# A nanobody against a bacterial CRISPR-associated protein

Target sequence: MYLVFSHSLTKEQEEDARKSLKIDKFIYMPDELKNIWANINPYGELPTDDIQKIKDYLYDNAKKGDFILIQGDFGAVFNLVKWCFENDFVPVYSTTKRVHQEKTLKSGQVESRKIFKHVNFRRYI

Starting nanobody: QVQLQESGGGLVQAGGSLRLSCAASGSKLDRVTWGWYRQAPGKQREFVAISLRRTTTYAGSVKGRFTISRDNAKNTVYLQMNSLEPEDTAVYYCNVIRGGDSYWGQGTQVTVSA

Predicted structure:
């Protein structure tokens, strides 16, 4: 599974990918491509020249039928997902649910927060 | 697996030029990502350049001065370094990514004197 993703996978995400998608290898992009993906220029038009670098990396390294985890800027994601369909790659994303977490501090106070928990890898269609 | 050997490092005065080479052995490298990285003493390894099939990407600090190129027939990547500055002093590492596996050379020293 190729990771077009600005974060690292959690242990739970890796375990689910191994079980549900039969993934044996997780492939992060080089840091400079990861930085491009994490920092899509918000000014002007969608920077298609930068996204092309991600496409070229996937074209050179991935095989037909490979899963590509794609999460990030909505315009960049849509552009890359469309390209994945044209090249017989399998674009996916992690679904999450909001869960309530409570923690008792050393002071005896209870801290409450909402966290997002991985549920499933879903195909883009 | 892939074994990488860098060459062409040395001592050069500021404003000078060097050409680094990196030769790969062990396997045919048709569809790979070539890269150059550098590490100055006491600093983290930093990105210099990547050669993809149709595109190249440079670190902002070297853009316009450095040129990555490759010769697929020789399994070799080059880094042409022009207008060298003392801040370019580092060990330069060749990198290959093949099918998601990363391979590194041993490095070549580049020293730029004022």
């Amino acid at each position: 599974m190729y990771l077009v993703f600005s974060h690292s996978l959690t242990k739970e995400q890796e375990e689910d990918a191994r079980k549900s998608l039969k993934i044996d290898k997780f492939i992060y992009m080089p840091d400079e491509l990861k930085n491009i993906w994490a920092n899509i220029n918000p000014y002007g038009e969608l920077p298609t020249d930068d996204i092309q670098k991600i496409k070229d990396y996937l074209y050179d390294n991935a095989k037909k039928g490979d899963f590509i985890l794609i999460q990030g800027d909505f315009g960049a994601v849509f552009n890359l997902v469309k390209w994945c369909f044209e090249n017989d790659f399998v674009p996916v994303y992690s679904t999450t649910k909001r869960v309530h977490q409570e923690k008792t501090l050393k002071s005896g106070q209870v801290e409450s927060r909402k966290i997002f928990k991985h549920v499933n890898f879903r195909r883009y269609i | 697996q892939v074994q990488l050997q860098e060459s062409g490092g040395g001592l050069v005065q500021a404003g000078g030029s060097l050409r680094l080479s990196c030769a790969a052995s062990g396997s045919k490298l048709d569809r790979v990502t070539w890269g150059w990285y550098r590490q100055a003493p006491g600093k983290q390894r930093e990105f210099v350049a990547i050669s993809l099939r149709r595109t190249t990407t440079y670190a902002g600090s070297v853009k316009g001065r450095f040129t990555i190129s490759r010769d697929n027939a020789k399994n070799t990547v080059y880094l042409q370094m022009n207008s060298l500055e003392p801040e370019d002093t580092a060990v330069y590492y060749c990198n290959v990514i093949r099918g998601g596996d990363s391979y590194w050379g041993q490095g070549t020293q580049v020293t730029v004197s004022a």

The site on this CRISPR-associated protein centres on a helical stretch containing K53, D56, Y57, Y59, D60 and N61, with P30, E32 and the strand residue K25 alongside. The nanobody lays CDR2 against the helix, reaches Y59 to N61 with CDR1, and meets P30, N61 and K25 with CDR3. Its framework residue F47 rests on target E32.

All structures and binding effects here are model predictions, and experiments might show something different. Residues are numbered sequentially along each chain, not by an antibody scheme. Every mutation is in the nanobody, and each design is built on the current lead and compared with it.

## The contacts around target P30 and K53

The first design combines I50V in CDR2 with G100S in CDR3. I50 lies against target P30, while G100 only grazes target Y2, I27 and N61. Predicted binding is reduced, and the starting nanobody remains the lead. The complex cannot be modelled reliably. Valine may be too short to cover the proline, or serine may restrict the loop, but the pairing leaves the two effects unresolved.

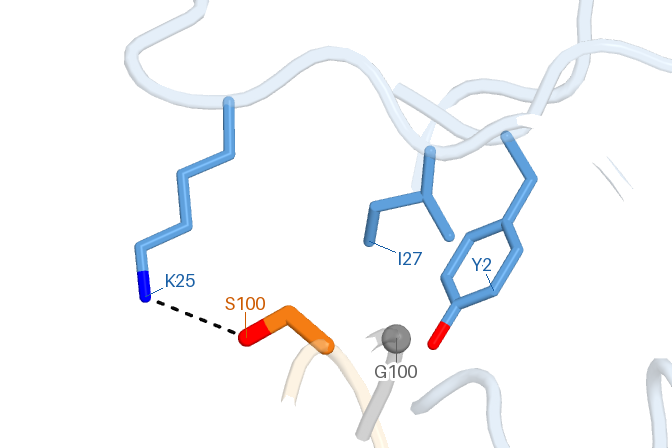
G100S near target Y2, K25 and I27, with the old side chain gray, the new one orange and target residues blue, as in all close-ups. Dashes in these pictures mark polar contacts in a single prediction; the text follows the consensus of the predictions, so the two can differ.

T57D changes a CDR2 threonine that makes only glancing contact with target I36 and K53. Predicted binding is improved, and this design becomes the current lead. The aspartate packs against target K53 and forms a salt bridge with it, probably making better use of a nearby positive charge. Elsewhere, nanobody G100 gains a backbone hydrogen bond to target N61, and nanobody R53 picks up packing on target D56 as L52 loses it.

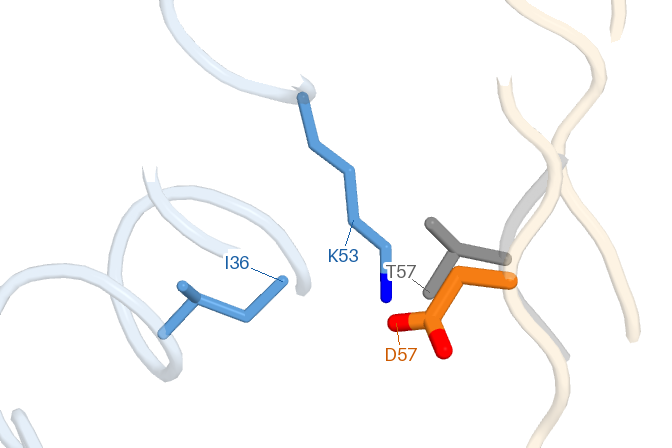
T57D with target I36 and K53.

I97E places a carboxylate in CDR3, where isoleucine rests on target P30. The mutation reduces predicted binding and is dropped. Glutamate still touches the proline and adds a hydrogen bond to target Y57, but nanobody T55 loses its packing on target K53, and G100 its bond to target N61. One new hydrogen bond probably cannot repay the cost of stripping water from a charge beside a nonpolar ring.

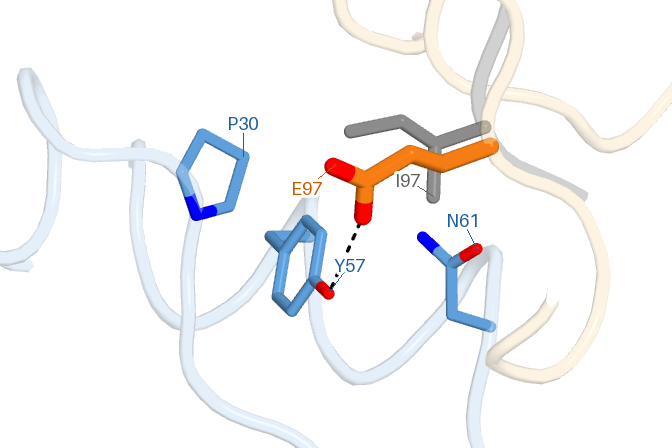
I97E with target P30, Y57 and N61.

## CDR1 and CDR2 along the target helix

T55R replaces a CDR2 threonine that packs on target K53 and hydrogen-bonds to target D56. Predicted binding is sharply reduced, with no dependable model of the complex. Arginine might pair with the aspartate in principle, but it lacks threonine's short-range hydroxyl and may bring a positive charge too close to the lysine.

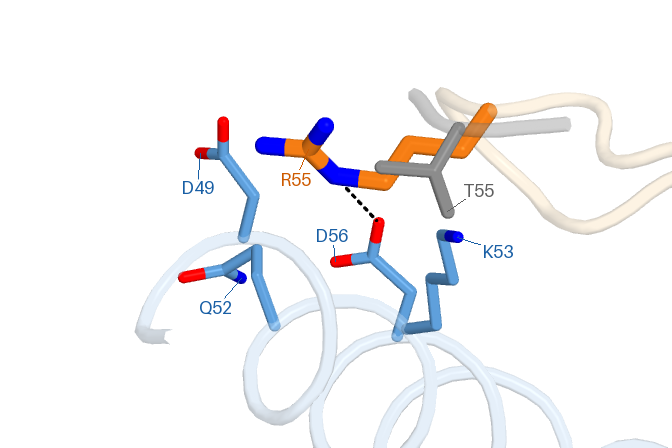
T55R with target D49, Q52, K53 and D56.

T55V changes the same threonine more subtly, putting a methyl in place of the hydroxyl that faces target D56. Here too the reduction in predicted binding is large, and the binding mode is uncertain. Because valine has nearly the same shape, the missing hydrogen bond is the likely cause. T55 stays in the lead.

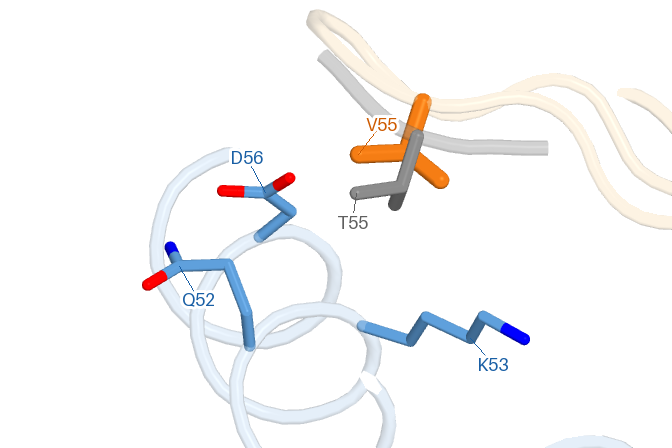
T55V with target Q52, K53 and D56.

The next design pairs R31K with G100S. In CDR1, R31 lies against target Y59 and D60 and hydrogen-bonds to the Y59 backbone, while G100 bonds through its own backbone to target N61. Predicted binding is greatly reduced, and neither mutation is kept. No trustworthy arrangement emerges. Lysine preserves the charge but lacks arginine's flat, multi-donor tip, though G100S could equally be responsible.

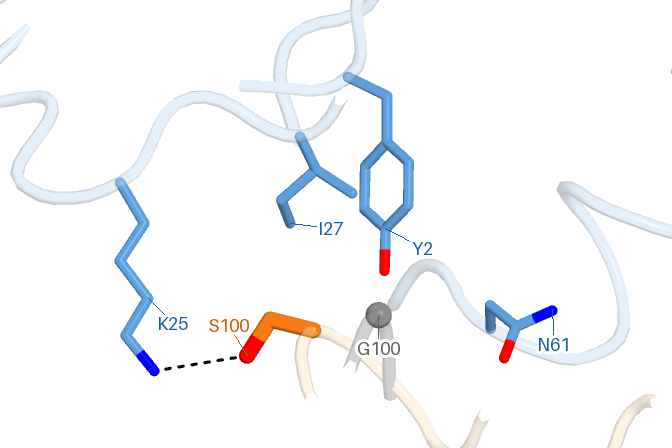
G100S with target Y2, K25, I27 and N61.

R54Q neutralizes a CDR2 arginine that holds target D56 through both a salt bridge and a backbone hydrogen bond. The result is improved predicted binding, and Q54 joins D57 in the current lead. The salt bridge disappears, the backbone bond persists, and nanobody L52 gains contact with target L33. An exposed ion pair may be worth little in water, and removing it may let the loop settle more closely.

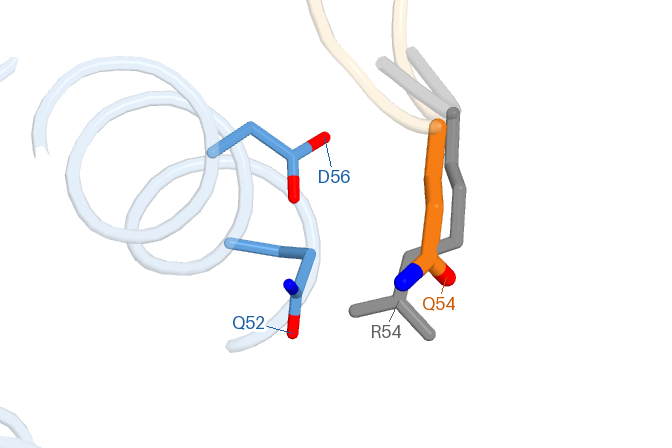
R54Q with target Q52 and D56.

R53Y alters the neighbouring arginine, which packs on target D56 and Y59 and makes a backbone hydrogen bond to target D60. Predicted binding is strongly reduced, so the lead keeps R53. With no credible model of the complex, the cause is unclear. One possibility is that losing another positive charge leaves this version of CDR2 poorly matched to an acidic surface.

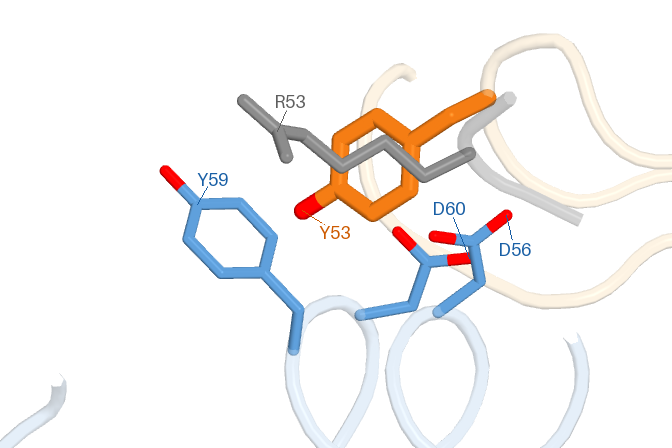
R53Y laid onto the earlier design's pose, with target D56, Y59 and D60.

## CDR3 beside target P30 and N61

R98Y and G99N come together in the next design. R98 merely brushes target N61, whereas G99 forms a backbone hydrogen bond to it. The pair reduces predicted binding and is set aside. Y98 remains peripheral, and N99 loses the hydrogen bond, only skimming target Y2, K25 and N61. That lost bond is a plausible cause, although either mutation could have shifted the loop.

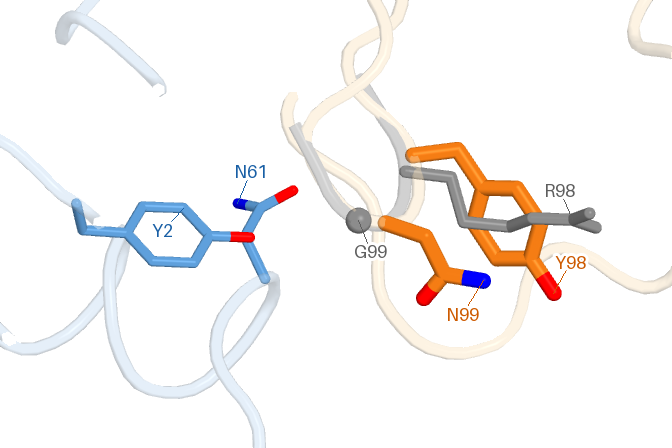
G99N and R98Y with target Y2 and N61.

I97L moves the branch point of the side chain that rests on target P30. Predicted binding is essentially unchanged, and the lead retains isoleucine. Leucine covers the same proline. Taken with I97E, this suggests that nonpolar character matters more here than exact shape.

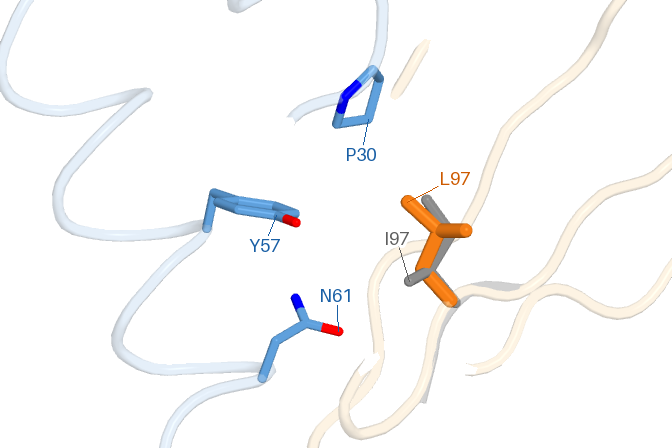
I97L with target P30, Y57 and N61.

G99Y adds an aromatic ring to the glycine whose backbone bonds to target N61. Predicted binding is reduced, and G99 stays. The tyrosine preserves the hydrogen bond and even adds packing on target K63, so the contacts do not explain the loss. A bulky residue may strain the loop.

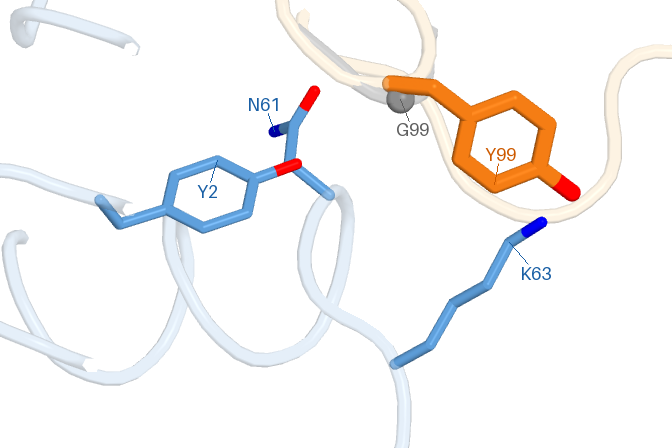
G99Y with target Y2, N61 and K63.

## CDR2 between target E32 and D60

T55F revisits the threonine that, in the current lead, packs on target Q52 and K53 and bonds to target D56 through both backbone and side chain. This design shows reduced predicted binding and is not carried forward. The ring lies against target D49, Q52 and K53, but both bonds to D56 are gone. Nanobody R53 trades its backbone bond to target D60 for packing, and nanobody D57 loses packing on target K53, while G100 gains a backbone bond to target Y2. The ring's broad surface may partly offset the missing hydroxyl, which would explain a milder loss than with valine or arginine.

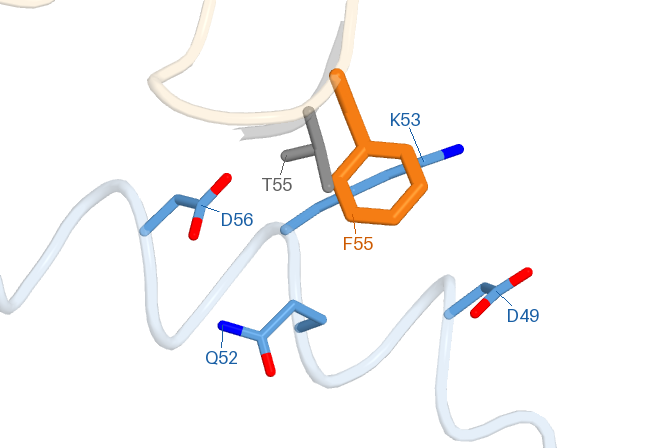
T55F with target D49, Q52, K53 and D56.

R53Y now returns in combination with D57S. Nanobody R53 rests on target D56 and Y59, with its backbone bonded to target D60. Nanobody D57 forms a salt bridge with target K53 but also sits close to the like charge of target E32. Together the mutations improve predicted binding, and both enter the current lead.

Y53 preserves the arginine's contacts. S57 gives up the salt bridge, still packs on target E32 and K53, and hydrogen-bonds to E32, while nanobody T33 gains a hydrogen bond to target D60. Since R53Y alone greatly reduces predicted binding, D57S makes the difference when tyrosine is present. It probably turns repulsion into a hydrogen bond, and it restores the loop's net charge. Its effect without Y53 is untested.

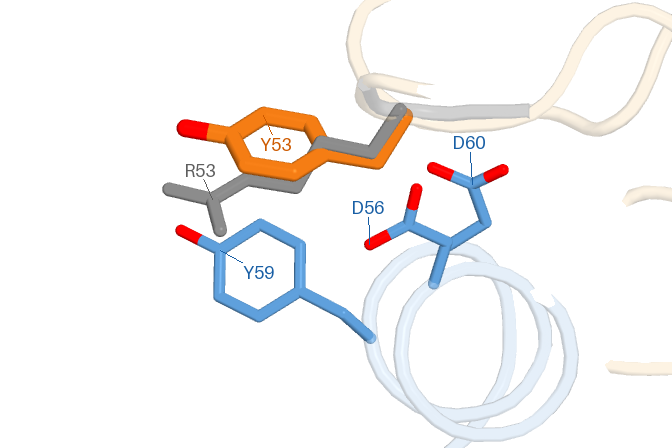
R53Y with target D56, Y59 and D60.

Y53K is next combined with G100W. Y53 lies on target D56 and Y59 and bonds through its backbone to target D60, and the G100 backbone bonds to target N61. A large reduction in predicted binding follows, leaving the lead as it is. The model finds no convincing placement. Lysine lacks the flat surface shared by arginine and tyrosine, and tryptophan may crowd CDR3, so either could be at fault.

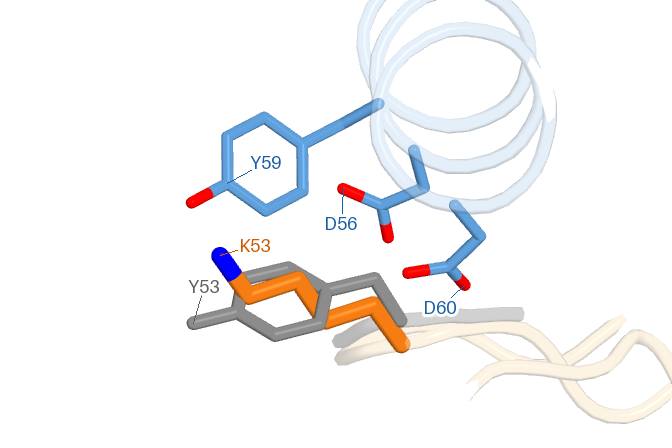
Y53K with target D56, Y59 and D60.

Another design joins Y53K to L52V, altering both that tyrosine and the leucine nestled among target L33, K53, D56 and Y57. Predicted binding is again much reduced, and both mutations are discarded. The complex is too uncertain to read contacts from. Valine may fall short of the leucine's partners, but its effect cannot be separated from that of the lysine.

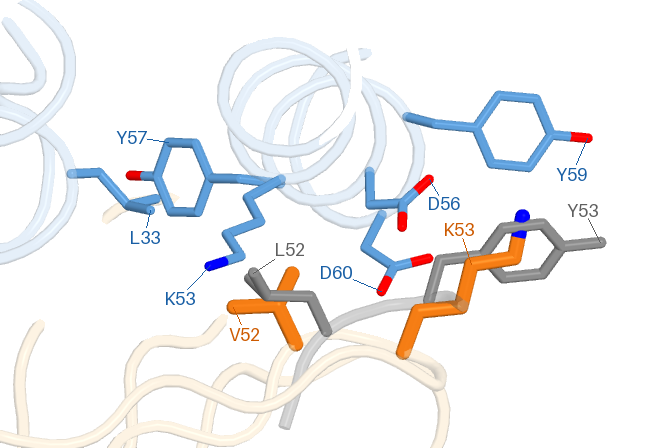
L52V and Y53K with target L33, K53, D56, Y57, Y59 and D60.

L52I changes only the shape of the leucine that packs among target L33, K53, D56 and Y57. Predicted binding is severely reduced, with no well-defined complex, and L52 stays. Isoleucine, like valine, branches next to the backbone, which probably fits this recess poorly. The same pair of isomers is interchangeable at nanobody position 97, so how conservative a mutation is depends on its surroundings.

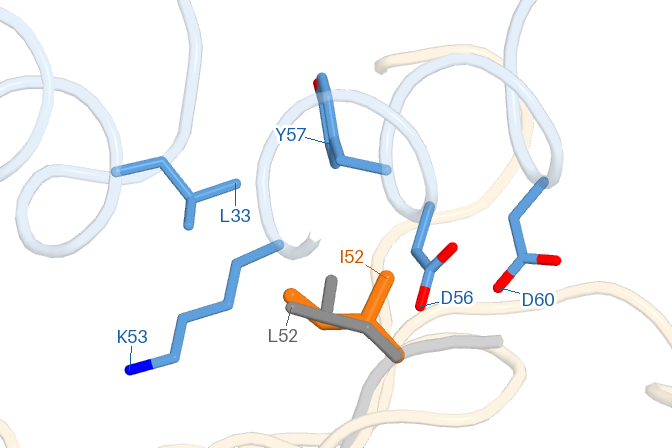
L52I with target L33, K53, D56, Y57 and D60.

## The CDR3 backbone at target Y2 and N61

G99D introduces an acid at a glycine whose backbone now bonds to both target Y2 and N61. Predicted binding is about the same, and the lead keeps glycine. Aspartate retains the bond to N61 but loses the one to Y2. Glycine is thus not essential here, although none of the replacements tried offers an advantage.

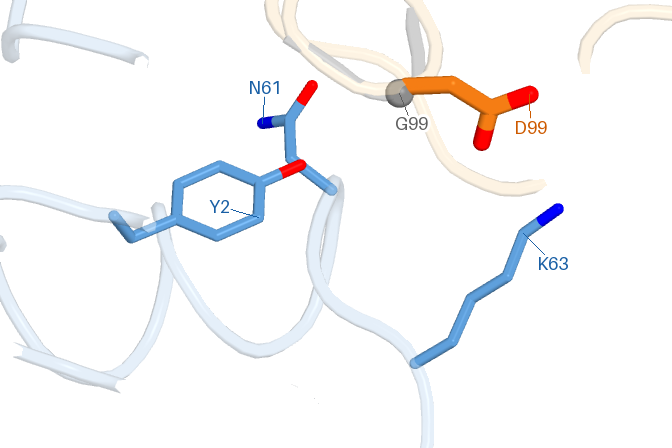
G99D with target Y2, N61 and K63.

## The assembled interface

The best design overall is the lead produced by R53Y with D57S. It differs from the starting nanobody by R53Y, R54Q and T57S, all in CDR2. Its predicted binding is greatly improved over the start, and its interface is modelled with confidence.

Final nanobody: QVQLQESGGGLVQAGGSLRLSCAASGSKLDRVTWGWYRQAPGKQREFVAISLYQTTSYAGSVKGRFTISRDNAKNTVYLQMNSLEPEDTAVYYCNVIRGGDSYWGQGTQVTVSA

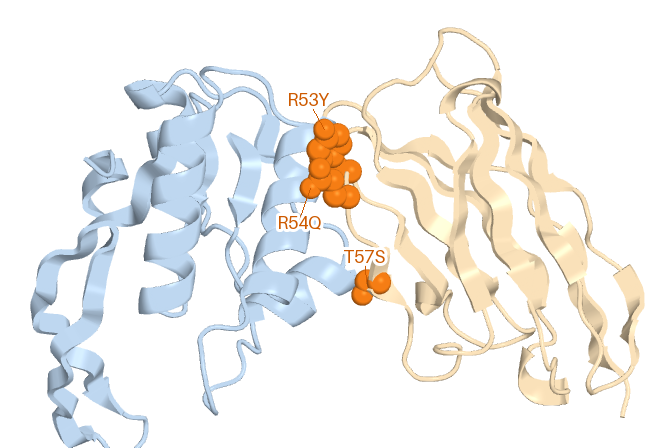
The final complex, with the target pale blue, the nanobody pale orange and the side chains that differ from the start as orange spheres.

The predictions favor a closely fitted CDR2 against the target helix. They call for leucine at nanobody position 52, among target L33, K53, D56 and Y57, and for threonine at 55, with its hydroxyl directed at target D56. Neutral glutamine is preferred to arginine at 54. Tyrosine at 53 is favored in company with serine at 57, whose small, uncharged side chain suits a spot between target E32 and K53.

Around this core, the favored design covers target P30 with I50 and an aliphatic residue at 97, either isoleucine or leucine. It keeps R31 and T33 against target Y59 to N61, glycines at 99 and 100 for backbone bonds to target N61, and D101 paired with target K25. Support for I50, R31 and G100 comes only from paired mutations, and T33 and D101 are never varied.

The predictions argue against branching next to the backbone at 52, losing the hydroxyl at 55, an acid at 97, an aromatic ring at 99, and tyrosine at 53 alongside aspartate at 57. On this target, fit and well-placed hydrogen bonds appear to matter more than adding salt bridges.